# Minibinder design against a Flammeovirga IS200-like transposase

The target is a transposase IS200-like domain-containing protein from Flammeovirga, and the sequence used may cover just one domain of it. Its site is mostly helical, taking in Ser26, Leu27, Lys29, Asn30, Tyr31, Lys34, Leu35, Glu38, Met83, Glu87 and Leu88, plus Asn24 in a loop. All structures and effects on binding here are a model's predictions, not measurements.

Target sequence: MTKSNNNLWVHVVWNTKYSREYFNQSLWKNYLNKLFFEISDEYKIQLYVVNGYTNHVHALIRLRGTQNIAAIVKYLKGKSSKMINEELGINHFNWQNGYYSCSVSPDRVKKVENYILNQWTKHSNQKLKDELKYFAFEDF

Starting binder sequence: SPEEYARAVREALKAILRALLREYGSGRAERAIRELEEMTEPEDMLINVIVTVNRVLREARRQ

Predicted starting complex, target first:
């Protein structure tokens, strides 16, 4: 068996059901960021950074060879939906079905991390529209 | 003023957390009281307390 030195990184994006704007910066700062890290610790997910905007989430994840991205996203979305409903009292909170994922080369990890961290400070109306259009999920 | 409002919110929320601490003896409530002293925005305080209350109550139901 040949030893591999490749680092496997994935940028994942998903949105709220019907793209409803459930979140604000305070909720990200005081709850959502911590929530996703807690879930990641529980399921042994190597979550590097998570942030988002009013209706979507960006996560940067490092994969082990034994993990698959679909399972990781299922844990993050499933557990967070339950916790958001229970802990914030947001009746009927739900995520939109599906997610976007893309591999990230190791030399671009820092750039993607910075992009994720700056969701609230560098958005323009056009940049937000372009981001939502790019990451909008199409029916499979 | 915004500062007077924030002080009033902080003290009201601390009173809620102290009642929660008396009822359940929760380390979460104790930590949340300390965290409120470092917060300046009322919305941040409210979120912290809402989450703390629900977590303490959920943990109490599991015992």
């Amino acid at each position: 068996m040949t030893k591999s030195n490749n680092n496997l990184w994935v940028h994942v994006v998903w949105n709220t059901k019907y793209s409803r704007e459930y979140f604000n910066q305070s909720l990200w700062k005081n709850y959502l960021n911590k929530l996703f890290f807690e879930i990641s610790d529980e399921y042994k997910i190597q979550l590097y950074v998570v942030n988002g905007y009013t209706n979507h989430v960006h996560a940067l994840i490092r994969l082990r060879g034994t993990q698959n991205i679909a399972a990781i996203v299922k844990y993050l979305k499933g557990k967070s939906s339950k916790m958001i409903n229970e802990e914030l009292g947001i009746n009927h909170f739900n995520w939109q079905n599906g997610y976007y994922s893309c591999s990230v080369s190791p030399d671009r990890v820092k750039k993607v991390e910075n992009y994720i961290l700056n969701q609230w400070t560098k958005h323009s109306n056009q940049k937000l529209k372009d981001e939502l259009k790019y990451f909008a999920f199409e029916d499979f | 003023s915004p500062e007077e409002y924030a002080r009033a919110v902080r003290e009201a929320l601390k009173a809620i957390l102290r009642a929660l601490l008396r009822e359940y003896g929760s380390g979460r409530a104790e930590r949340a009281i300390r965290e409120l002293e470092e917060m300046t925005e009322p919305e941040d305080m409210l979120i912290n307390v809402i989450v703390t209350v629900n977590r303490v109550l959920r943990e109490a139901r599991r015992q």

The binder has 63 residues and meets the target through helix 3. Each candidate adds mutations to the incumbent, the best design so far, and is compared with it.

## Helix 3 at the target's Ser26 and Asn30

The first candidate changes the binder's Glu43 to Tyr and Ile47 to Glu. Glu43 hydrogen-bonds to the target's Asn24 and rests on Ser26, while Ile47 lies against Ser26, Leu27 and Asn30. The predicted outcome for binding is a large decline. No reliable pose emerges. Burying a charge beside the target's Leu27 is a plausible cost, though the two mutations are not separated.

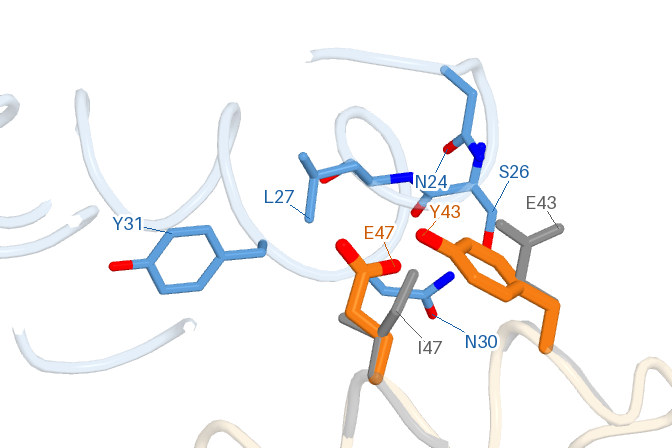
Glu43 to Tyr and Ile47 to Glu, overlaid on the incumbent's pose near target Asn24, Ser26, Leu27 and Asn30, with old side chains gray, new ones orange and target residues blue. These views use one predicted model apiece and draw its polar contacts as dashes; the description keeps to bonds found in a majority of the models.

The next pairs Glu43 to Thr with Asp44 to Glu. Next to Glu43 and its Asn24 bond, the binder's Asp44 hydrogen-bonds to the target's Ser26 and Asn30 and forms a salt bridge with Lys29. If both are applied, binding is expected to go down. The model cannot place this binder with confidence. Glutamate keeps the charge, but its extra carbon may carry the carboxylate past its partners.

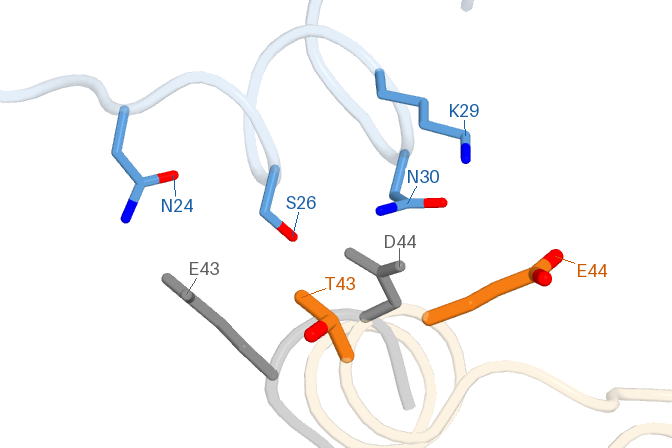
Glu43 to Thr and Asp44 to Glu, with target Asn24, Ser26, Lys29 and Asn30.

Ile47 to Val and Ile50 to Arg alter the binder's contacts with the target's Leu27 and Leu88, respectively. Assuming the binder acquires both, the modelled complex is less stable. Its docking becomes uncertain. Valine offers less nonpolar surface and arginine brings a charge toward a leucine, so either could be responsible.

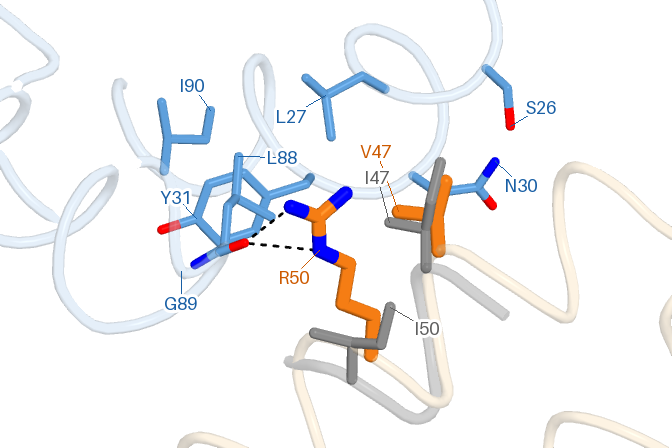
Ile47 to Val and Ile50 to Arg, with target Ser26, Leu27, Asn30 and Leu88.

## Both ends of helix 3 and the target's Tyr31

Farther along the binder's helix come Asn54 to Gly and Arg58 to Lys. Asn54 sits against the target's Glu87 and hydrogen-bonds to its backbone, and Arg58 forms salt bridges with Glu86 and Glu87. After these mutations, the binder is predicted to bind about as before, and the incumbent stays. Gly54 only grazes Glu87, while Lys58 keeps both salt bridges. This suggests that the Asn54 bond is dispensable and that either positive side chain can serve at 58.

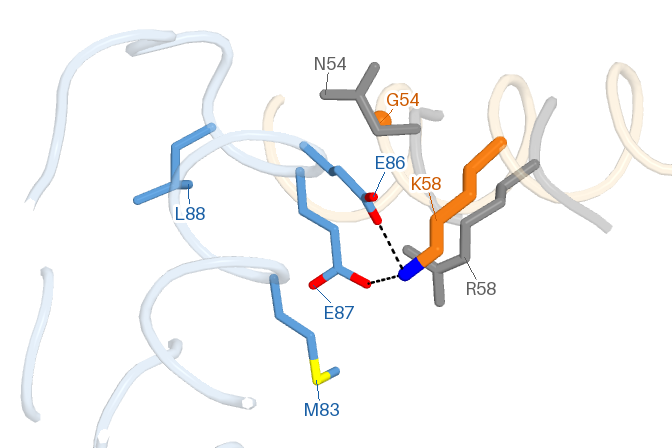
Asn54 to Gly and Arg58 to Lys, with target Met83, Glu86, Glu87 and Leu88.

Glu43 to Lys and Asp44 to Leu replace the two binder acids that reach the target's Asn24, Ser26, Lys29 and Asn30. The model says the pair greatly weakens the interface. It finds no dependable binding mode. Leucine cannot make aspartate's side-chain bonds, and a new lysine in the neighborhood of the target's Lys29 may add repulsion.

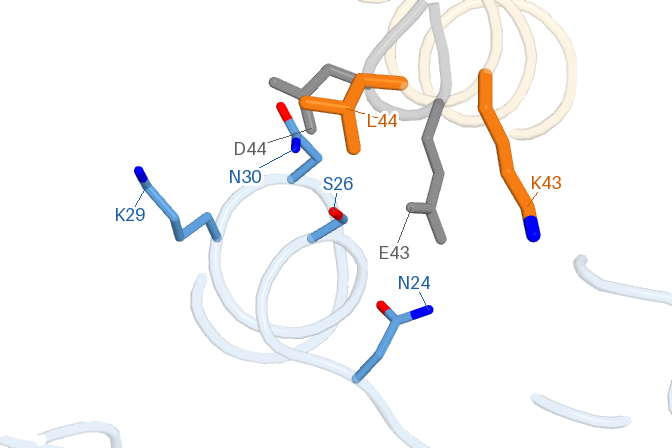
Glu43 to Lys and Asp44 to Leu, with target Asn24, Ser26, Lys29 and Asn30.

Another candidate combines Glu37 to Arg with Val51 to Trp. Glu37, on binder helix 2, has no lasting target contact, and Val51 touches only the target's Tyr31. In predicted binding, the result is superior to the incumbent and replaces it. Trp51 spreads across the target's Tyr31, Lys34, Leu35 and Glu38, while Arg37 stays clear of the interface. The binder's Arg55 now leans on Glu38 and Arg58 on Met83, though Asn54 loses its hydrogen bond and some packing by Asp44 and Arg55 goes. The large ring probably covers surface that valine cannot reach, but it is not tested apart from Arg37.

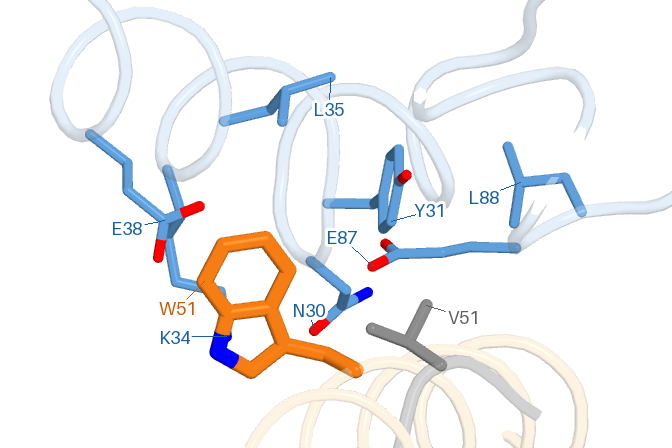
Val51 to Trp, with target Tyr31, Lys34, Leu35 and Glu38.

## The polar contacts flanking position 51

Asp44 to Asn comes with Ile50 to Arg. In the incumbent, Asp44 still bonds to the target's Ser26, Lys29 and Asn30, while Ile50 just brushes Glu87 and Leu88. The computed outcome is a steep decline in binding. The binder has no convincing placement. Asparagine has aspartate's shape without its charge, so losing the Lys29 salt bridge may matter, although Arg50 could also contribute.

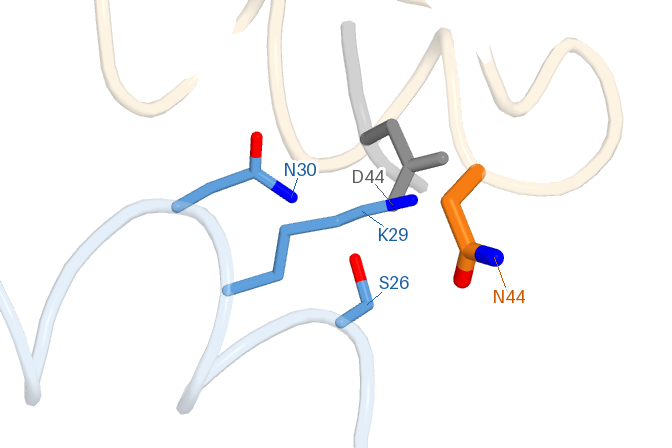
Asp44 to Asn, overlaid on the incumbent's pose with target Ser26, Lys29 and Asn30.

Asp44 to Glu returns, now with Arg55 to Asn. Asp44 holds the target's Lys29, and Arg55 forms salt bridges with Glu38 and Glu87. If these mutations are applied, predicted binding goes down sharply. The pose is left unresolved. A short, neutral asparagine cannot span two acids, so charge pairing is probably disturbed on both sides of the binder's Trp51.

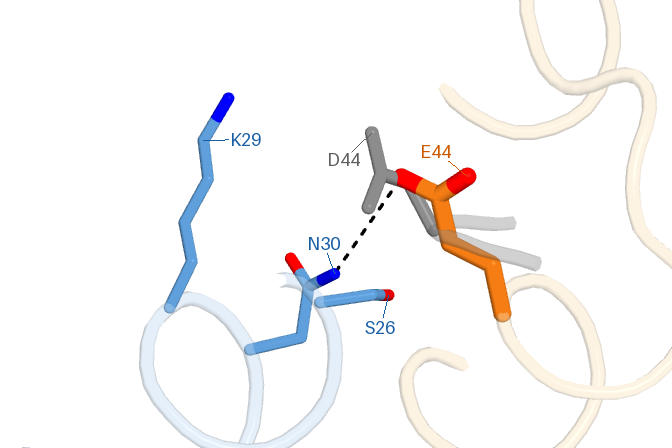
Asp44 to Glu, with target Ser26, Lys29 and Asn30.

The next mutations are Glu43 to Tyr, at the contact with the target's Asn24, and Arg55 to Lys, between its Glu38 and Glu87. With both, the complex is expected to be far less stable. No trustworthy arrangement appears. Lysine keeps the charge but lacks arginine's broad guanidinium group, which may be needed to engage both acids, especially with position 43 also changed.

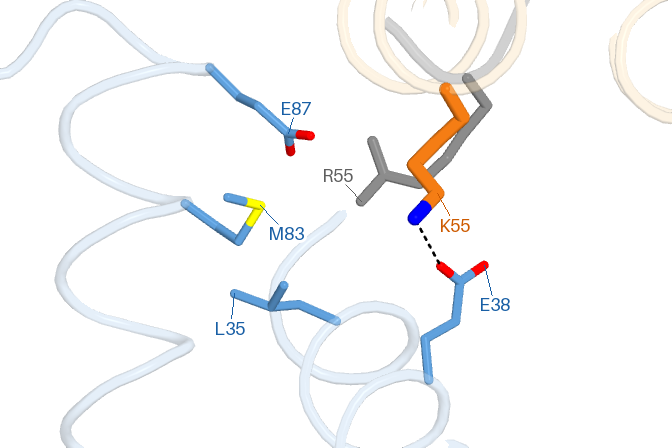
Arg55 to Lys, with target Leu35, Glu38, Met83 and Glu87.

## The nonpolar contacts at the target's Leu27 and Tyr31

Glu43 to Phe and Trp51 to Gln exchange the binder residues that meet the target's Asn24 and its patch around Tyr31 and Leu35. After this, the binder likely binds much more loosely in the model. Its position on the target is uncertain. Flexible, polar glutamine seems a poor cover for that patch, and phenylalanine cannot hydrogen-bond to Asn24.

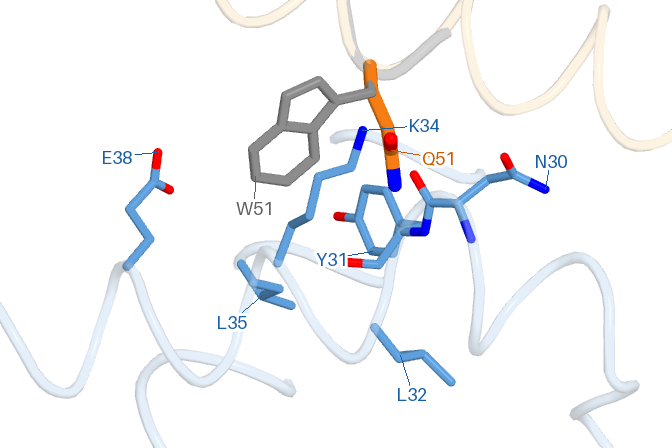
Trp51 to Gln, overlaid on the incumbent's pose with target Tyr31, Lys34, Leu35 and Glu38.

Glu43 to Arg and Ile47 to Trp change two binder residues that both rest on the target's Ser26. The model says they weaken the interface severely. It offers no firm docking. The space among the target's Ser26, Leu27 and Asn30 may be too tight for an indole, and the charge reversal at 43 is a second possible cause.

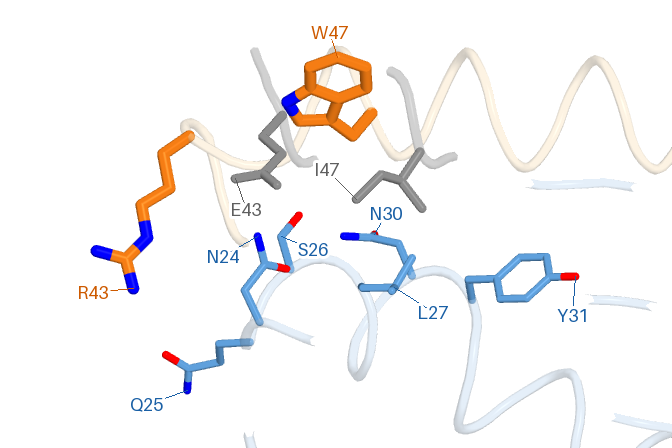
Glu43 to Arg and Ile47 to Trp, overlaid on the incumbent's pose with target Asn24, Ser26, Leu27 and Asn30.

Ile47 to Leu is paired with Arg58 to Tyr. Ile47 sits against the target's Leu27, while Arg58 touches Met83 and pairs with Glu86 and Glu87. The predictions make this binder far inferior to the incumbent. No pose is well supported. Tyrosine cannot form the salt bridges, and leucine, though the same size as isoleucine, branches differently and may fit less well.

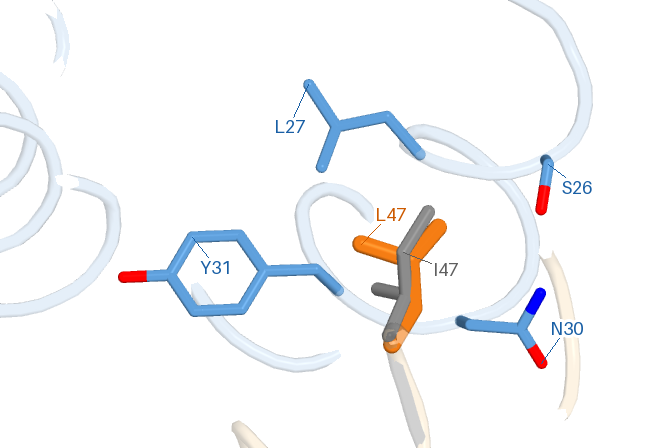
Ile47 to Leu, overlaid on the incumbent's pose with target Ser26, Leu27, Asn30 and Tyr31.

## The loop before helix 3 and the outer helices

Met39 to Asp accompanies Glu43 to Tyr. Met39, in a binder loop, skims the target's Asn30, and Glu43 bonds to Asn24. The predicted outcome for binding is essentially no change, so the incumbent stays. Asp39 makes no persistent contact, and Tyr43 rests on Ser26 without the Asn24 bond. The binder's Asn48 gains hydrogen bonds to the target's Asn30 and Lys34, while Ile47, Arg55 and Arg58 each lose some packing. Tyr43 is therefore tolerable here, which suggests that its partner mutations account for much of the earlier losses.

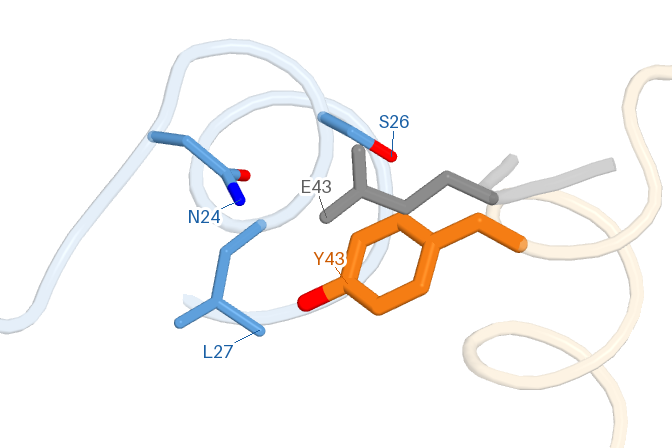
Glu43 to Tyr, with target Asn24, Ser26 and Leu27.

Met39 to Arg and Ile47 to Glu alter the binder's light touch on the target's Asn30 and its close fit against Leu27. If both are applied, binding is predicted to fall steeply. The model settles on no clear pose. As in the first candidate, a carboxylate at 47 probably suits this snug, partly nonpolar spot badly.

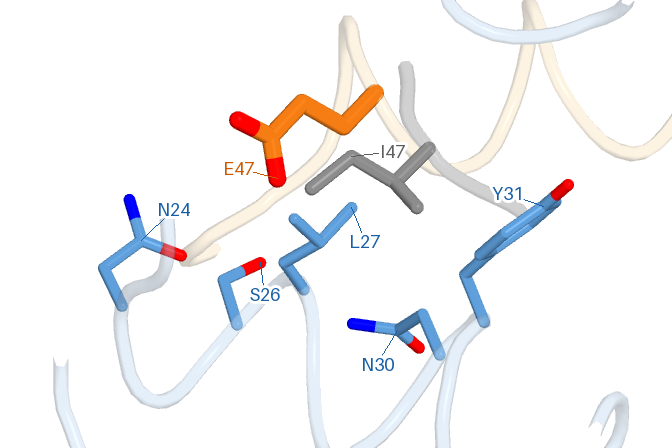
Ile47 to Glu, overlaid on the incumbent's pose with target Ser26, Leu27, Asn30 and Tyr31.

Next are Glu23 to Lys and Asn48 to Met. Glu23, on binder helix 1, does not engage the target, and Asn48 only grazes its Asn30 and Lys34. Assuming the binder acquires both, the computed complex is more stable, and this becomes the incumbent. Lys23 remains away from the target, and Met48 touches the same residues just as lightly. The contacts do not explain the gain, though methionine's greater preference for helices might help.

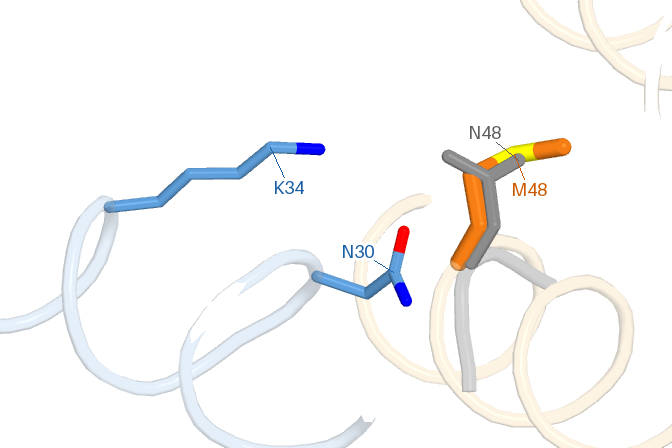
Asn48 to Met, with target Asn30 and Lys34.

Arg22 to Ala and Arg31 to Glu lie on binder helices 1 and 2, where neither arginine has a steady target contact. After these mutations, the binder is predicted to bind tighter, and both are carried forward. Neither new residue engages the target. Any benefit is presumably indirect, perhaps through the binder's fold or overall charge.

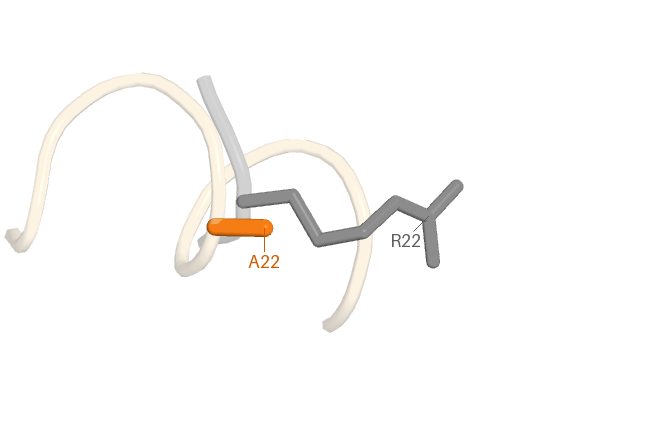
Arg22 to Ala, with no target residue near enough to draw.

## Position 47 and the rest of helix 3

Ile47 to His joins Arg58 to Tyr. Ile47 still lies against the target's Ser26, Leu27 and Asn30, while Arg58 now pairs with Glu38. The model says this candidate weakens the interface greatly. It gives no credible placement. A flat, polar ring may fit poorly at 47, and tyrosine again removes a salt bridge.

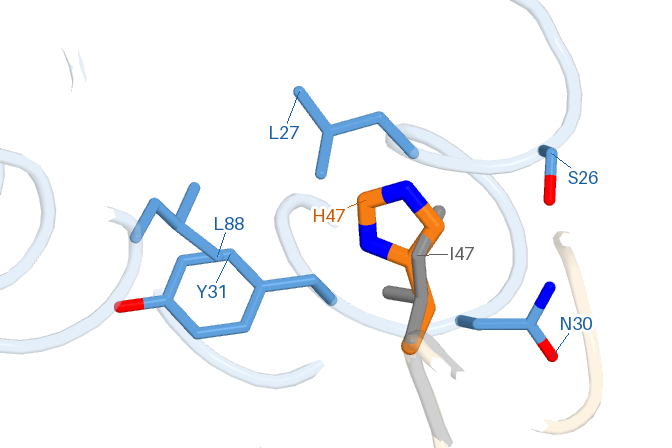
Ile47 to His, overlaid on the incumbent's pose with target Ser26, Leu27, Asn30 and Tyr31.

Ile47 to Val and Trp51 to Tyr shrink the binder residues covering the target's Leu27 and Tyr31 patches. In modelled binding, this design is far inferior to the incumbent. Val47 keeps Leu27 and Asn30 but loses Ser26. Tyr51 rests on Tyr31 and hydrogen-bonds to the Asn30 backbone, but gives up Lys34, Leu35 and Glu38. The binder's Asn54 regains its bond to Glu87, while Arg58 loses its bridge to Glu38. The new hydrogen bonds apparently cannot make up for the lost contacts.

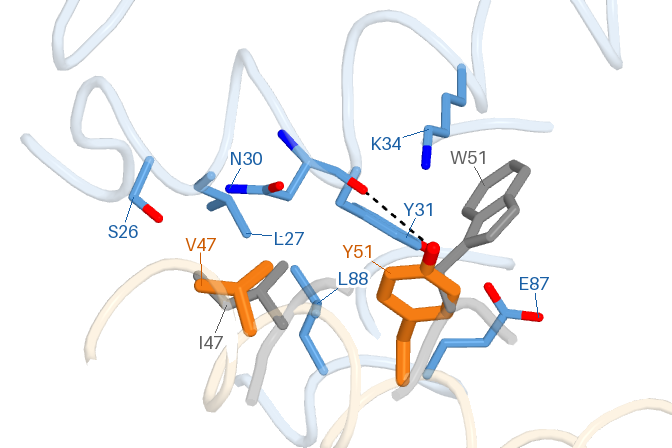
Ile47 to Val and Trp51 to Tyr, with target Ser26, Leu27, Asn30, Tyr31 and Lys34.

Asp44 to Met and Ile47 to Ala replace the binder's polar link to the target's Ser26, Lys29 and Asn30 and the neighboring contact with Leu27. The expected outcome for binding is a large decline. The docking is again unreliable. Methionine cannot stand in for a carboxylate, and alanine probably leaves a gap.

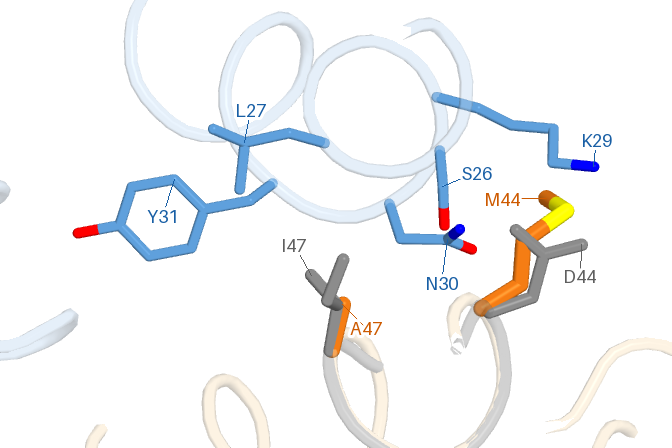
Asp44 to Met and Ile47 to Ala, overlaid on the incumbent's pose with target Ser26, Leu27, Lys29 and Asn30.

## The whole interface

The best design carries Arg22 to Ala, Glu23 to Lys, Arg31 to Glu, Glu37 to Arg, Asn48 to Met and Val51 to Trp. It is predicted to bind far better than the starting binder, with a confidently modelled interface.

Final binder sequence: SPEEYARAVREALKAILRALLAKYGSGRAEEAIRELREMTEPEDMLIMVIWTVNRVLREARRQ

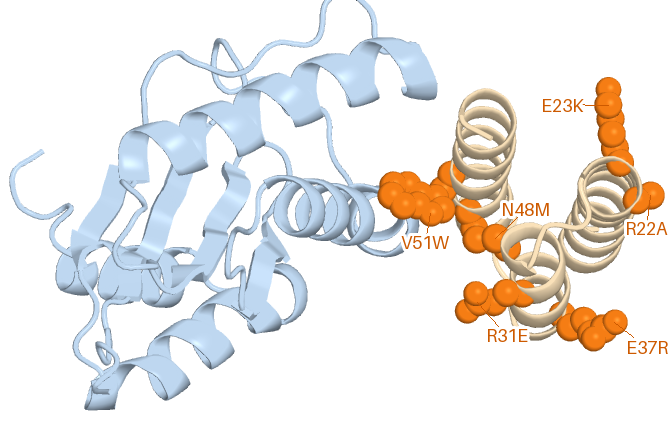
The final complex, with the target pale blue, the binder pale orange and side chains that differ from the start as orange spheres.

The predictions favor a helix with a nonpolar middle and charged ends. On the binder, they favor a short acid, Asp44, for the target's Ser26, Lys29 and Asn30, and the branched Ile47 against Leu27. Every candidate that changes either does worse, even with a close analogue, although each also carries a second mutation. Position 51 appears to want a large aromatic, with tryptophan reaching the target's Tyr31, Lys34, Leu35 and Glu38. Beyond it, the favored residues are arginine at 55, bridging the target's Glu38 and Glu87, and a positive side chain at 58.

The binder's positions 43 and 54 look more forgiving, and Met48, which ends up against the target's Asn30, has an uncertain role. The predictions argue against lengthening or neutralizing Asp44, changing the shape or polarity of Ile47, putting arginine at 50, shrinking Trp51, and removing the positive charges that face the target's glutamates.